How does a protein grip a surface where oily side chains sit among acidic ones and stretches of loop backbone? It has to cover the hydrophobic groups while offering new partners to the polar groups it takes out of water. That is the problem posed by our site on a DUF6881 domain-containing protein from Enterobacterales.

Here is the target: MKYIKVHWDHLFDDEPTELYSEIDDSRYEVRKVEVFSTGELIFSDQSTPKDISTLGELPIPSLNEINKDSQFKAIYIDADEFENVWIKAIKK

And here is the starting nanobody: QLQLVESGGGLVQAGGSLRLSCTASGRIGAMGWFRQGPGKEREFVASINLLGDKTYYADSVKGRFTISRDNAKNTLYLQMNSLKSEDTAVYYCAKANPTYSYGLLEYIEAYYVWGKGTRVTVSS

Computed backbone of the complex, before any changes:
């Protein structure tokens, strides 16, 4: 598994400003946390009903592709950083 | 729940123009227009990112259609010029999953909120 954090620079409160993704070897999301400027956390995993899941159905682009747009800053993170945000999201 | 409502469809002669609107009940992110012609699968028409500075078009509409947005009004537009009979379809607006705000906005799988559609009929 790889773990990605994307910062999205915008001023809207109804789009996430940070996205955390756990991706498989084919780069498909298996867990995801969206962080909003309001402090809200929205999470999805493979058990989340499809009508409310925010898991992507396409592979995540390479970090180089994501980072071509100055709105985004994408990095790989370790599993511990992902798990910390995951635990916060599911405890709400 | 975000709701998307398309309008502006109708009957138009070939060579004519129509402007479609998609009004959202809330703020919109990266957005797209898709269409489904008779007996066909839903296909990509055009997409636009959150800021409106990047647009993408299917080859079949490039140069004839223009996607735009007005974020203050939560509204997406599709200006359709030089219409052809092949453009006859139900047109849908859609909001992209925020994960694909970085790219892949030409793929239907990138979109998870859909409008009900507006019918466009181009007569010969």
């Amino acid at each position: 598994m790889k773990y990605i954090k994307v910062h999205w620079d915008h001023l809207f409160d109804d789009e996430p400003t940070e996205l955390y993704s756990e991706i498989d070897d084919s780069r498909y999301e298996v867990r995801k946390v969206e962080v909003f400027s309001t402090g809200e956390l929205i999470f999805s995993d493979q058990s989340t009903p499809k009508d409310i899941s925010t898991l992507g159905e396409l592979p995540i682009p390479s970090l180089n592709e994501i980072n071509k747009d100055s709105q985004f800053k994408a990095i790989y993170i370790d599993a511990d950083e992902f798990e910390n945000v995951w635990i916060k999201a599911i405890k709400k | 729940q975000l709701q998307l409502v398309e309008s502006g469809g109708g009957l138009v002669q070939a060579g004519g123009s129509l402007r479609l609107s998609c009004t959202a009940s809330g703020r919109i992110g990266a957005m797209g227009w898709f269409r489904q012609g008779p007996g066909k699968e839903r296909e990509f028409v055009a997409s636009i990112n959150l800021l409106g500075d990047k647009t993408y078009y299917a080859d079949s509409v490039k140069g004839r259609f223009t996607i735009s947005r007005d974020n203050a009004k939560n509204t997406l537009y599709l200006q359709m010029n030089s219409l052809k009979s092949e453009d006859t379809a139900v047109y849908y607006c859609a909001k992209a999953n925020p994960t694909y705000s970085y790219g892949l906005l030409e793929y239907i799988e990138a979109y998870y909120v859909w409008g009900k559609g507006t019918r466009v009929t181009v007569s010969s």

Every structure and binding effect we discuss comes from computation, not measurement. Numbering runs sequentially along each chain, without an antibody scheme. Each variant is made from the best design so far, which we call the template, and mutations are always in the binder.

## Variant 1: position 28

We evaluate Ile28 to Phe, which is predicted to help binding. The isoleucine only grazes the target's Glu15, and the phenylalanine has no lasting contact with the target, so the contacts don't explain the gain. We carry Phe28 forward.

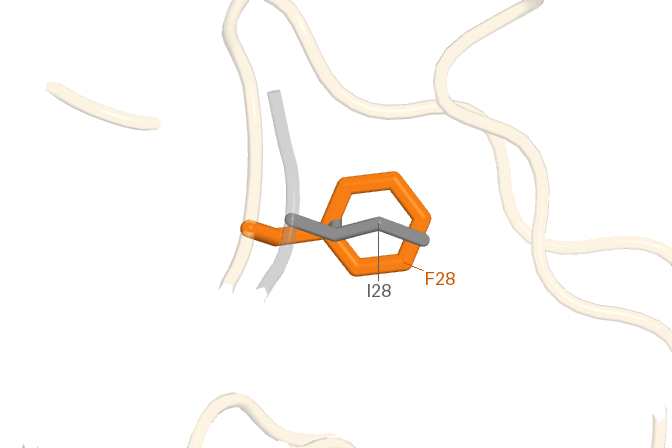
Ile28 to Phe, with the old side chain gray and the new one orange; target residues, blue in these close-ups, are too distant to appear here. Throughout, dashed lines are the polar contacts of just the one model drawn; the text follows the consensus of the predictions, so the two can differ.

## Variant 2: positions 101 and 109

With Ser101 to Ile and Glu109 to Met in place, predicted binding is far weaker than for the template. Ser101 sits against the target's Trp8 and Phe72, and Glu109 against its Leu58, but the variant cannot be placed reliably on the target. A branched isoleucine may crowd those aromatic rings, though either mutation could be responsible. We keep neither.

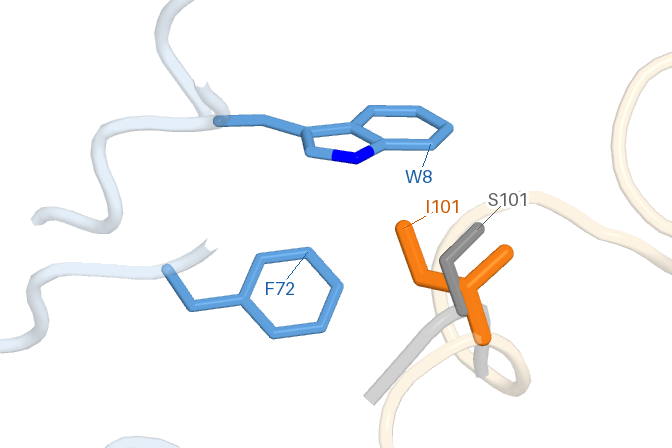
Ser101 to Ile, beside the target's Trp8 and Phe72.

## Variant 3: positions 26, 27 and 110

What Gly26 to Ala, Arg27 to Lys and Ala110 to Leu do, basically, is reduce predicted binding. Position 26 still only brushes the target's Asp14. Lys27 keeps arginine's packing on Asp14, adds a backbone hydrogen bond to it and reaches target Phe12, while Leu110 settles against target Leu58. Elsewhere, though, the binder's Leu51, Ser101 and Leu104 lose packing, which may outweigh the additions. The template stays.

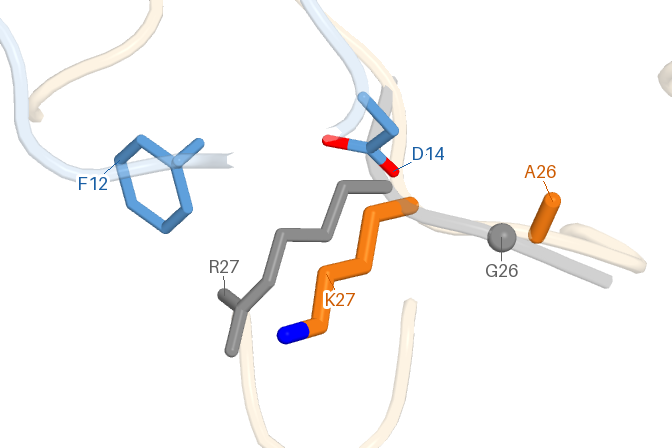
Arg27 to Lys and Gly26 to Ala, with the target's Phe12 and Asp14.

## Variant 4: positions 51 and 101

Relative to the template, the variant with Leu51 to Thr and Ser101 to Arg is expected to bind far worse. Leu51 lies against the target's Gln71, and Ser101 against its Trp8 and Phe72; after mutation, no dependable complex emerges. Both larger replacements for Ser101 have now fared badly, suggesting limited room, although neither comes alone. We discard the pair.

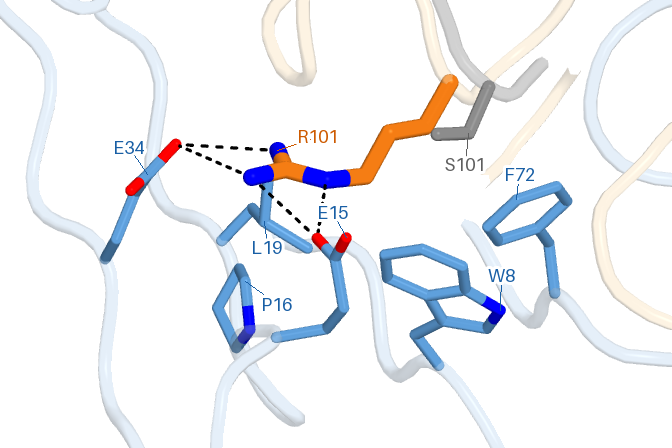
Ser101 to Arg, among target residues including Trp8, Glu34 and Phe72.

## Variant 5: positions 27, 51 and 97

For Arg27 to Leu, Leu51 to Ile and Asn97 to Gly, the predicted direction of binding is downward. Position 27 trades the target's Asp14 for its Phe12, and Ile51 stays on target Gln71. Glycine lacks the amide with which Asn97 hydrogen-bonds to the target's Lys32 and Thr54 backbone, and the binder's nearby Thr99 lets go of target Glu29 and Ile60. Losing that polar network is a plausible cause. The template is unchanged.

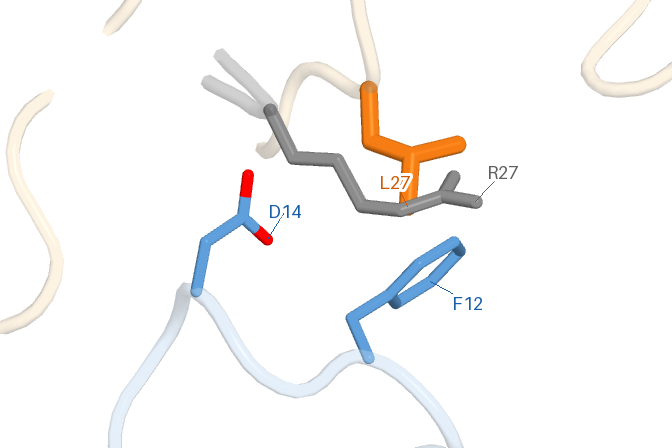
Arg27 to Leu, near the target's Phe12 and Asp14.

## Variant 6: positions 51, 100 and 104

The binder with Leu51 to Asn, Tyr100 to Asp and Leu104 to Asn is predicted to outbind the template by a wide margin. Asn51 stays against the target's Gln71 and adds a backbone hydrogen bond to it. Asp100 preserves tyrosine's packing and its hydrogen bonds to the backbone of target Glu57 and Leu58. Asn104 keeps target Leu58 and exchanges packing on Pro61 for a hydrogen bond to the Pro59 backbone.

Elsewhere, the binder's Gly29 and Asn49 pick up hydrogen bonds to target Glu15 and Asp69 respectively, while its Lys54 loses a salt bridge to Asp69 and its Ser101 leaves the aromatic rings. Short polar side chains seem to suit these loops, but we can't apportion the credit. All three mutations enter the template.

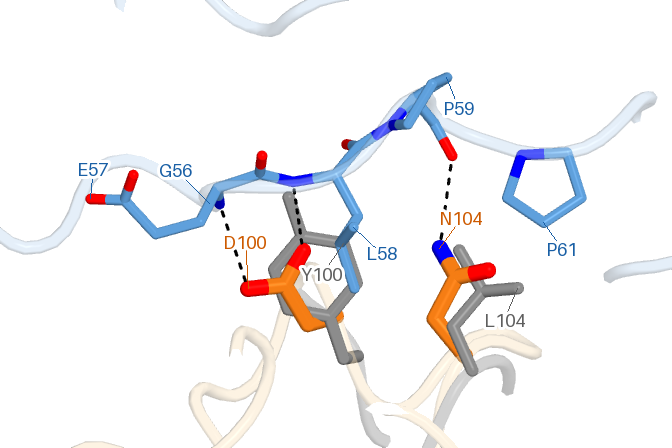
Tyr100 to Asp and Leu104 to Asn, along the target's Gly56 through Pro59, and Pro61.

## Variant 7: positions 27 and 28

Next we evaluate Arg27 to Thr and Phe28 to Val, which together help computed binding. Thr27 does what arginine does in the template, resting on the target's Phe12 and Asp14 with a backbone hydrogen bond to Asp14. Val28, like the phenylalanine, hardly reaches the target. Such similar contacts leave the gain unexplained. Both mutations go forward.

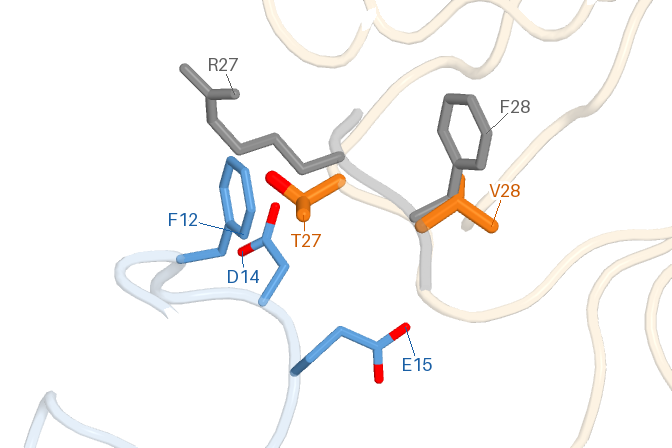
Arg27 to Thr and Phe28 to Val, with the target's Phe12, Asp14 and Glu15.

## Variant 8: positions 50 and 100

With Leu50 to Val and Asp100 to Thr in place, modelled binding is much weaker than for the template. The shorter valine keeps the target's Trp8 and Phe12 but misses His10. Threonine still touches target Leu58, yet loses Gly56 and the hydrogen bonds to the Glu57 and Leu58 backbone. Each new side chain branches close to the main chain and may lack the necessary reach or geometry. Neither is kept.

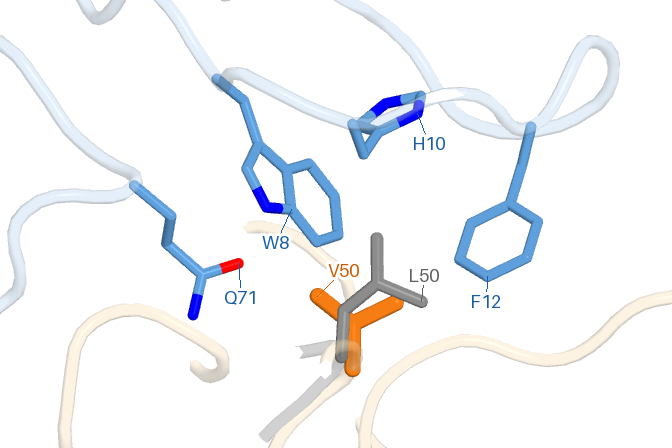
Leu50 to Val, with the target's Trp8, His10, Phe12 and Gln71.

## Variant 9: positions 27 and 53

What Thr27 to Ile and Asp53 to Pro do is sharply reduce predicted binding. Ile27 keeps threonine's contacts, and losing Asp53 removes a negative charge near the target's Asp69, which ought to be welcome. However, the binder's Asn51 gives up its backbone hydrogen bond to target Gln71 and bonds to the backbone of target Asp9. Proline may be distorting this binder loop, though it isn't tested alone. We retain the template.

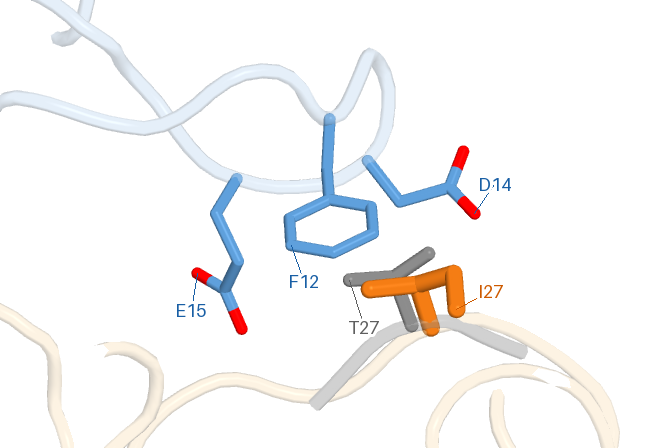
Thr27 to Ile, beside the target's Phe12, Asp14 and Glu15.

## Variant 10: position 109

Relative to the template, Glu109 to Asp is predicted to bind about the same. Both acids lean on the target's Leu58, so this contact apparently tolerates a side chain one carbon shorter. The template keeps Glu109.

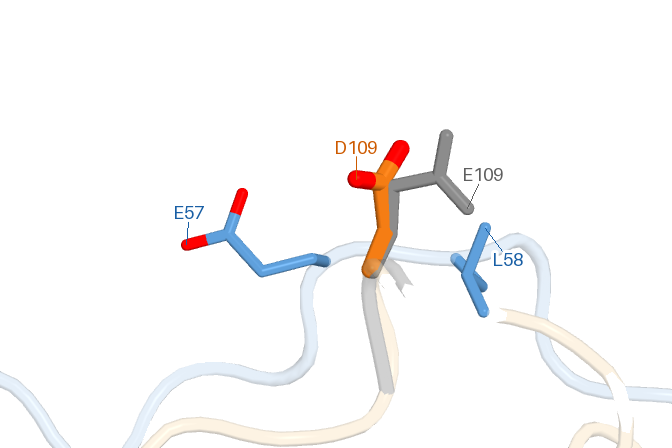
Glu109 to Asp, next to the target's Glu57 and Leu58.

## Variant 11: position 100

For Asp100 to Lys, the predicted direction of binding is steeply downward. The hydrogen bonds to the backbone of target Glu57 and Leu58 vanish, and lysine instead bonds to the target's Ser53 backbone and lies against Thr54 and Gly56. The nanobody shifts, losing hydrogen bonds to target Asp14 and Glu15 as well. A carboxylate can accept hydrogen bonds from backbone NH groups, whereas lysine's long, positive side chain cannot, which probably explains the loss. Asp100 stays.

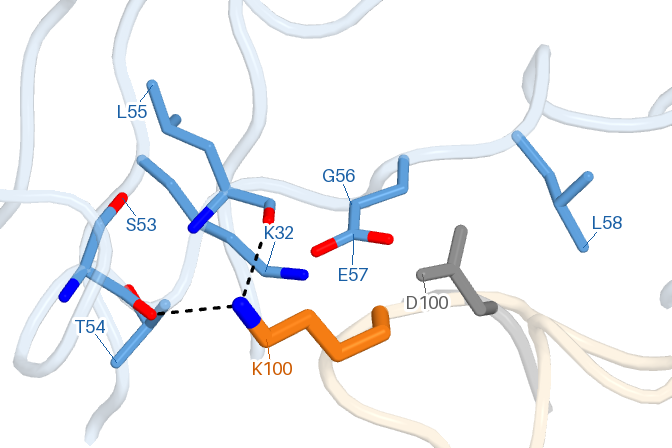
Asp100 to Lys, with the target's Lys32 and Ser53 through Leu58.

## Variant 12: positions 28 and 102

The binder with Val28 to Trp and Tyr102 to Asn falls far short of the template in predicted binding. Tyr102 nestles among the target's Val6, Ile60, Pro61, Ile66 and Phe72, whereas the small, polar asparagine contacts target Glu65. The binder is repositioned, and position 28, formerly skimming target Glu15, now makes a backbone hydrogen bond to Gln71. Emptying the hydrophobic pocket is a likely cause, though the bulky tryptophan may contribute. We drop both.

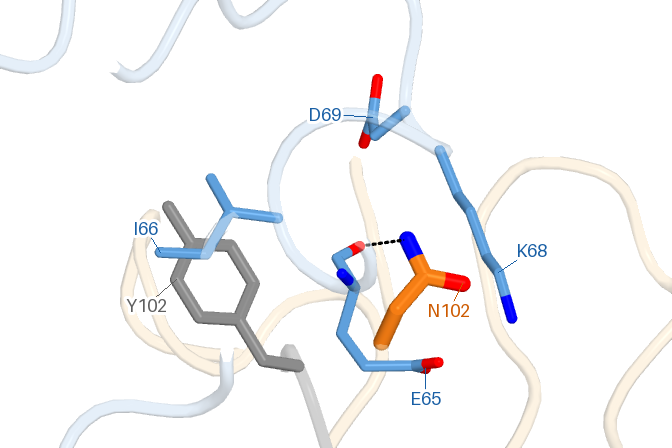
Tyr102 to Asn, with the old binder laid onto the new pose, near the target's Glu65, Ile66, Lys68 and Asp69.

## Variant 13: positions 97 and 102

We evaluate Asn97 to Gly with Tyr102 to Phe, which greatly hurts predicted binding. Phenylalanine remains in the pocket, exchanging the target's Ile60 for Leu19. Glycine forfeits the hydrogen bonds to target Lys32 and the backbone of Thr54 and Leu55. The echo of variant 5 points toward position 97, but we can't assume that tyrosine's hydroxyl is dispensable. The template stands.

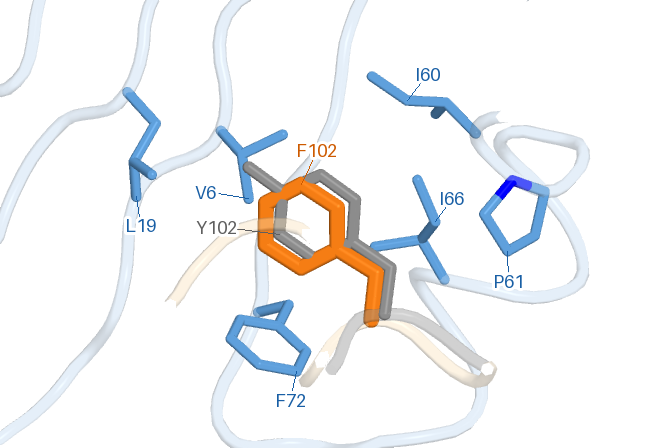
Tyr102 to Phe, among the target's Val6, Leu19, Ile60, Pro61, Ile66 and Phe72.

## Variant 14: positions 29, 50 and 102

With Gly29 to Gln, Leu50 to Arg and Tyr102 to Thr in place, binding is expected to be far weaker. In the template, the Gly29 backbone bonds to target Glu15, Leu50 covers target Trp8, His10 and Phe12, and Tyr102 fills the pocket. The variant has no trustworthy bound arrangement, perhaps because it disturbs all these regions at once. We set it aside.

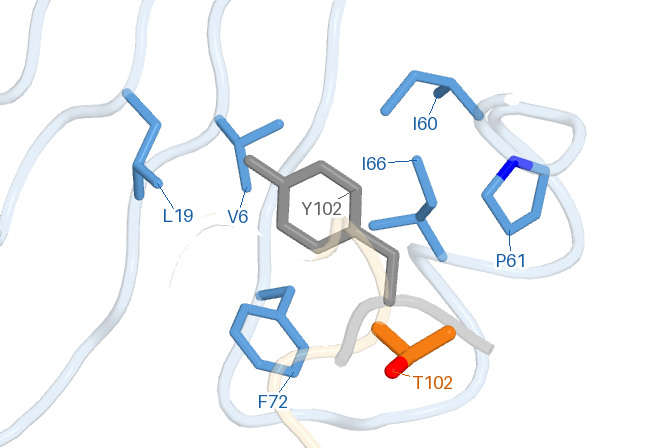
Tyr102 to Thr, with target residues including Val6, Ile60, Ile66 and Phe72.

## Variant 15: positions 53, 97 and 110

What Asp53 to Gly, Asn97 to Thr and Ala110 to Val do, basically, is cut predicted binding severely. Gly53 removes the like charge near the target's Asp69. Val110 gains packing on target Leu58, but the binder's Asp100 and Glu109 lose theirs. Thr97 merely skims the target's Thr54 through Gly56, suggesting that its hydroxyl cannot replace asparagine's hydrogen-bonding amide. No single cause is isolated, and nothing goes forward.

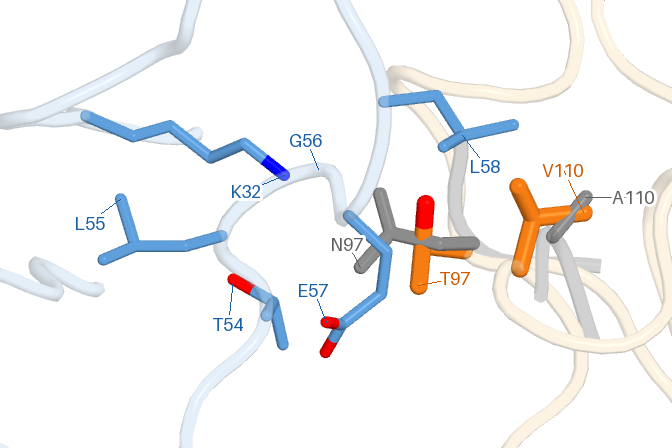
Asn97 to Thr and Ala110 to Val, with the target's Lys32 and Thr54 through Leu58.

## Variant 16: positions 100 and 107

Relative to the template, Asp100 to Pro with Tyr107 to Asn is predicted to bind far worse. Both original residues rest on the target's Leu58, and the new complex is too uncertain to describe. Proline's side chain cannot make aspartate's hydrogen bonds, and asparagine offers less packing surface than tyrosine, so either could matter. We keep the template.

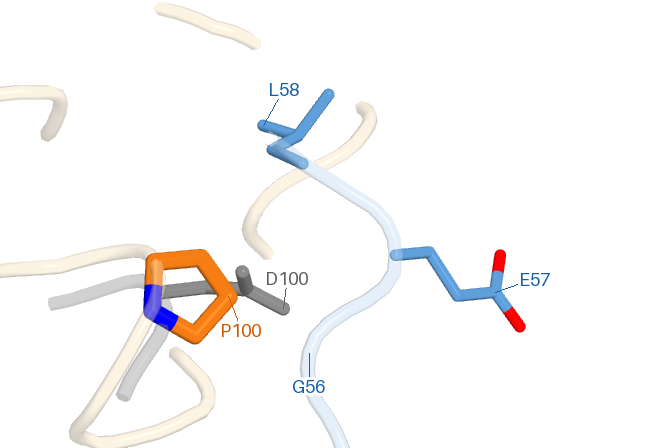
Asp100 to Pro, beside the target's Gly56, Glu57 and Leu58.

## Variant 17: position 103

For Gly103 to Lys, predicted binding moves downward. Glycine scarcely meets the target's Pro61, while lysine lies against Pro61 and Glu65, without a salt bridge. Meanwhile the binder's Asn51 loses target Gln71, and its Thr99 loses target Gly56. Making room for a side chain here may pull other contacts out of place. Gly103 stays.

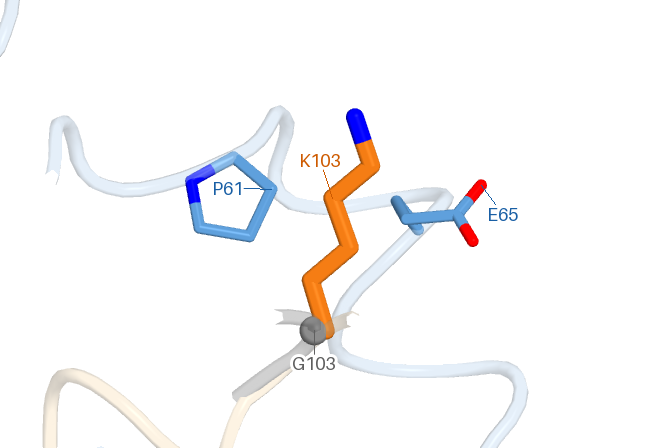
Gly103 to Lys, with the target's Pro61 and Glu65.

## What this target asks of a binder

The best design is variant 7, predicted to bind far better than the start. It carries Arg27 to Thr, Ile28 to Val (by way of Phe), Leu51 to Asn, Tyr100 to Asp and Leu104 to Asn.

Here is its sequence: QLQLVESGGGLVQAGGSLRLSCTASGTVGAMGWFRQGPGKEREFVASINLNGDKTYYADSVKGRFTISRDNAKNTLYLQMNSLKSEDTAVYYCAKANPTDSYGNLEYIEAYYVWGKGTRVTVSS

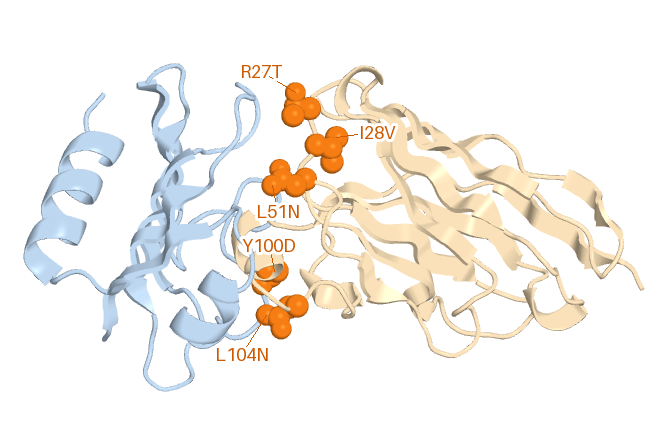
The whole final complex, with the target pale blue, the binder pale orange and the side chains that differ from the start as orange spheres.

Its interface is modelled with confidence, and the predictions favor hydrophobic anchors surrounded by short polar side chains. For anchors, they favor an aromatic ring at binder position 102, in the pocket around target Ile66 and Phe72, and leucine's reach at 50, across target Trp8, His10 and Phe12. The binder's Tyr107 and either acid at 109 cover target Leu58.

Along the target loop from Thr54 to Pro59, they favor side chains that hydrogen-bond to backbone: Asn97, Asn104 and Asp100, the last supported by a single mutation. The binder's Asn97 and Thr99 also hold target Lys32, its Asn51 meets Gln71, and its Thr27, Gly29 and Lys95 engage the acidic pair Asp14 and Glu15.

The predictions argue directly against lysine at binder positions 100 and 103. More tentatively, because those mutations come in groups, they argue against bulk at 101, proline at 53 or 100, losing the amide at 97, and a small polar residue at 102. Above all, they favor preserving this network of hydrogen bonds and anchors over adding packing at its edges.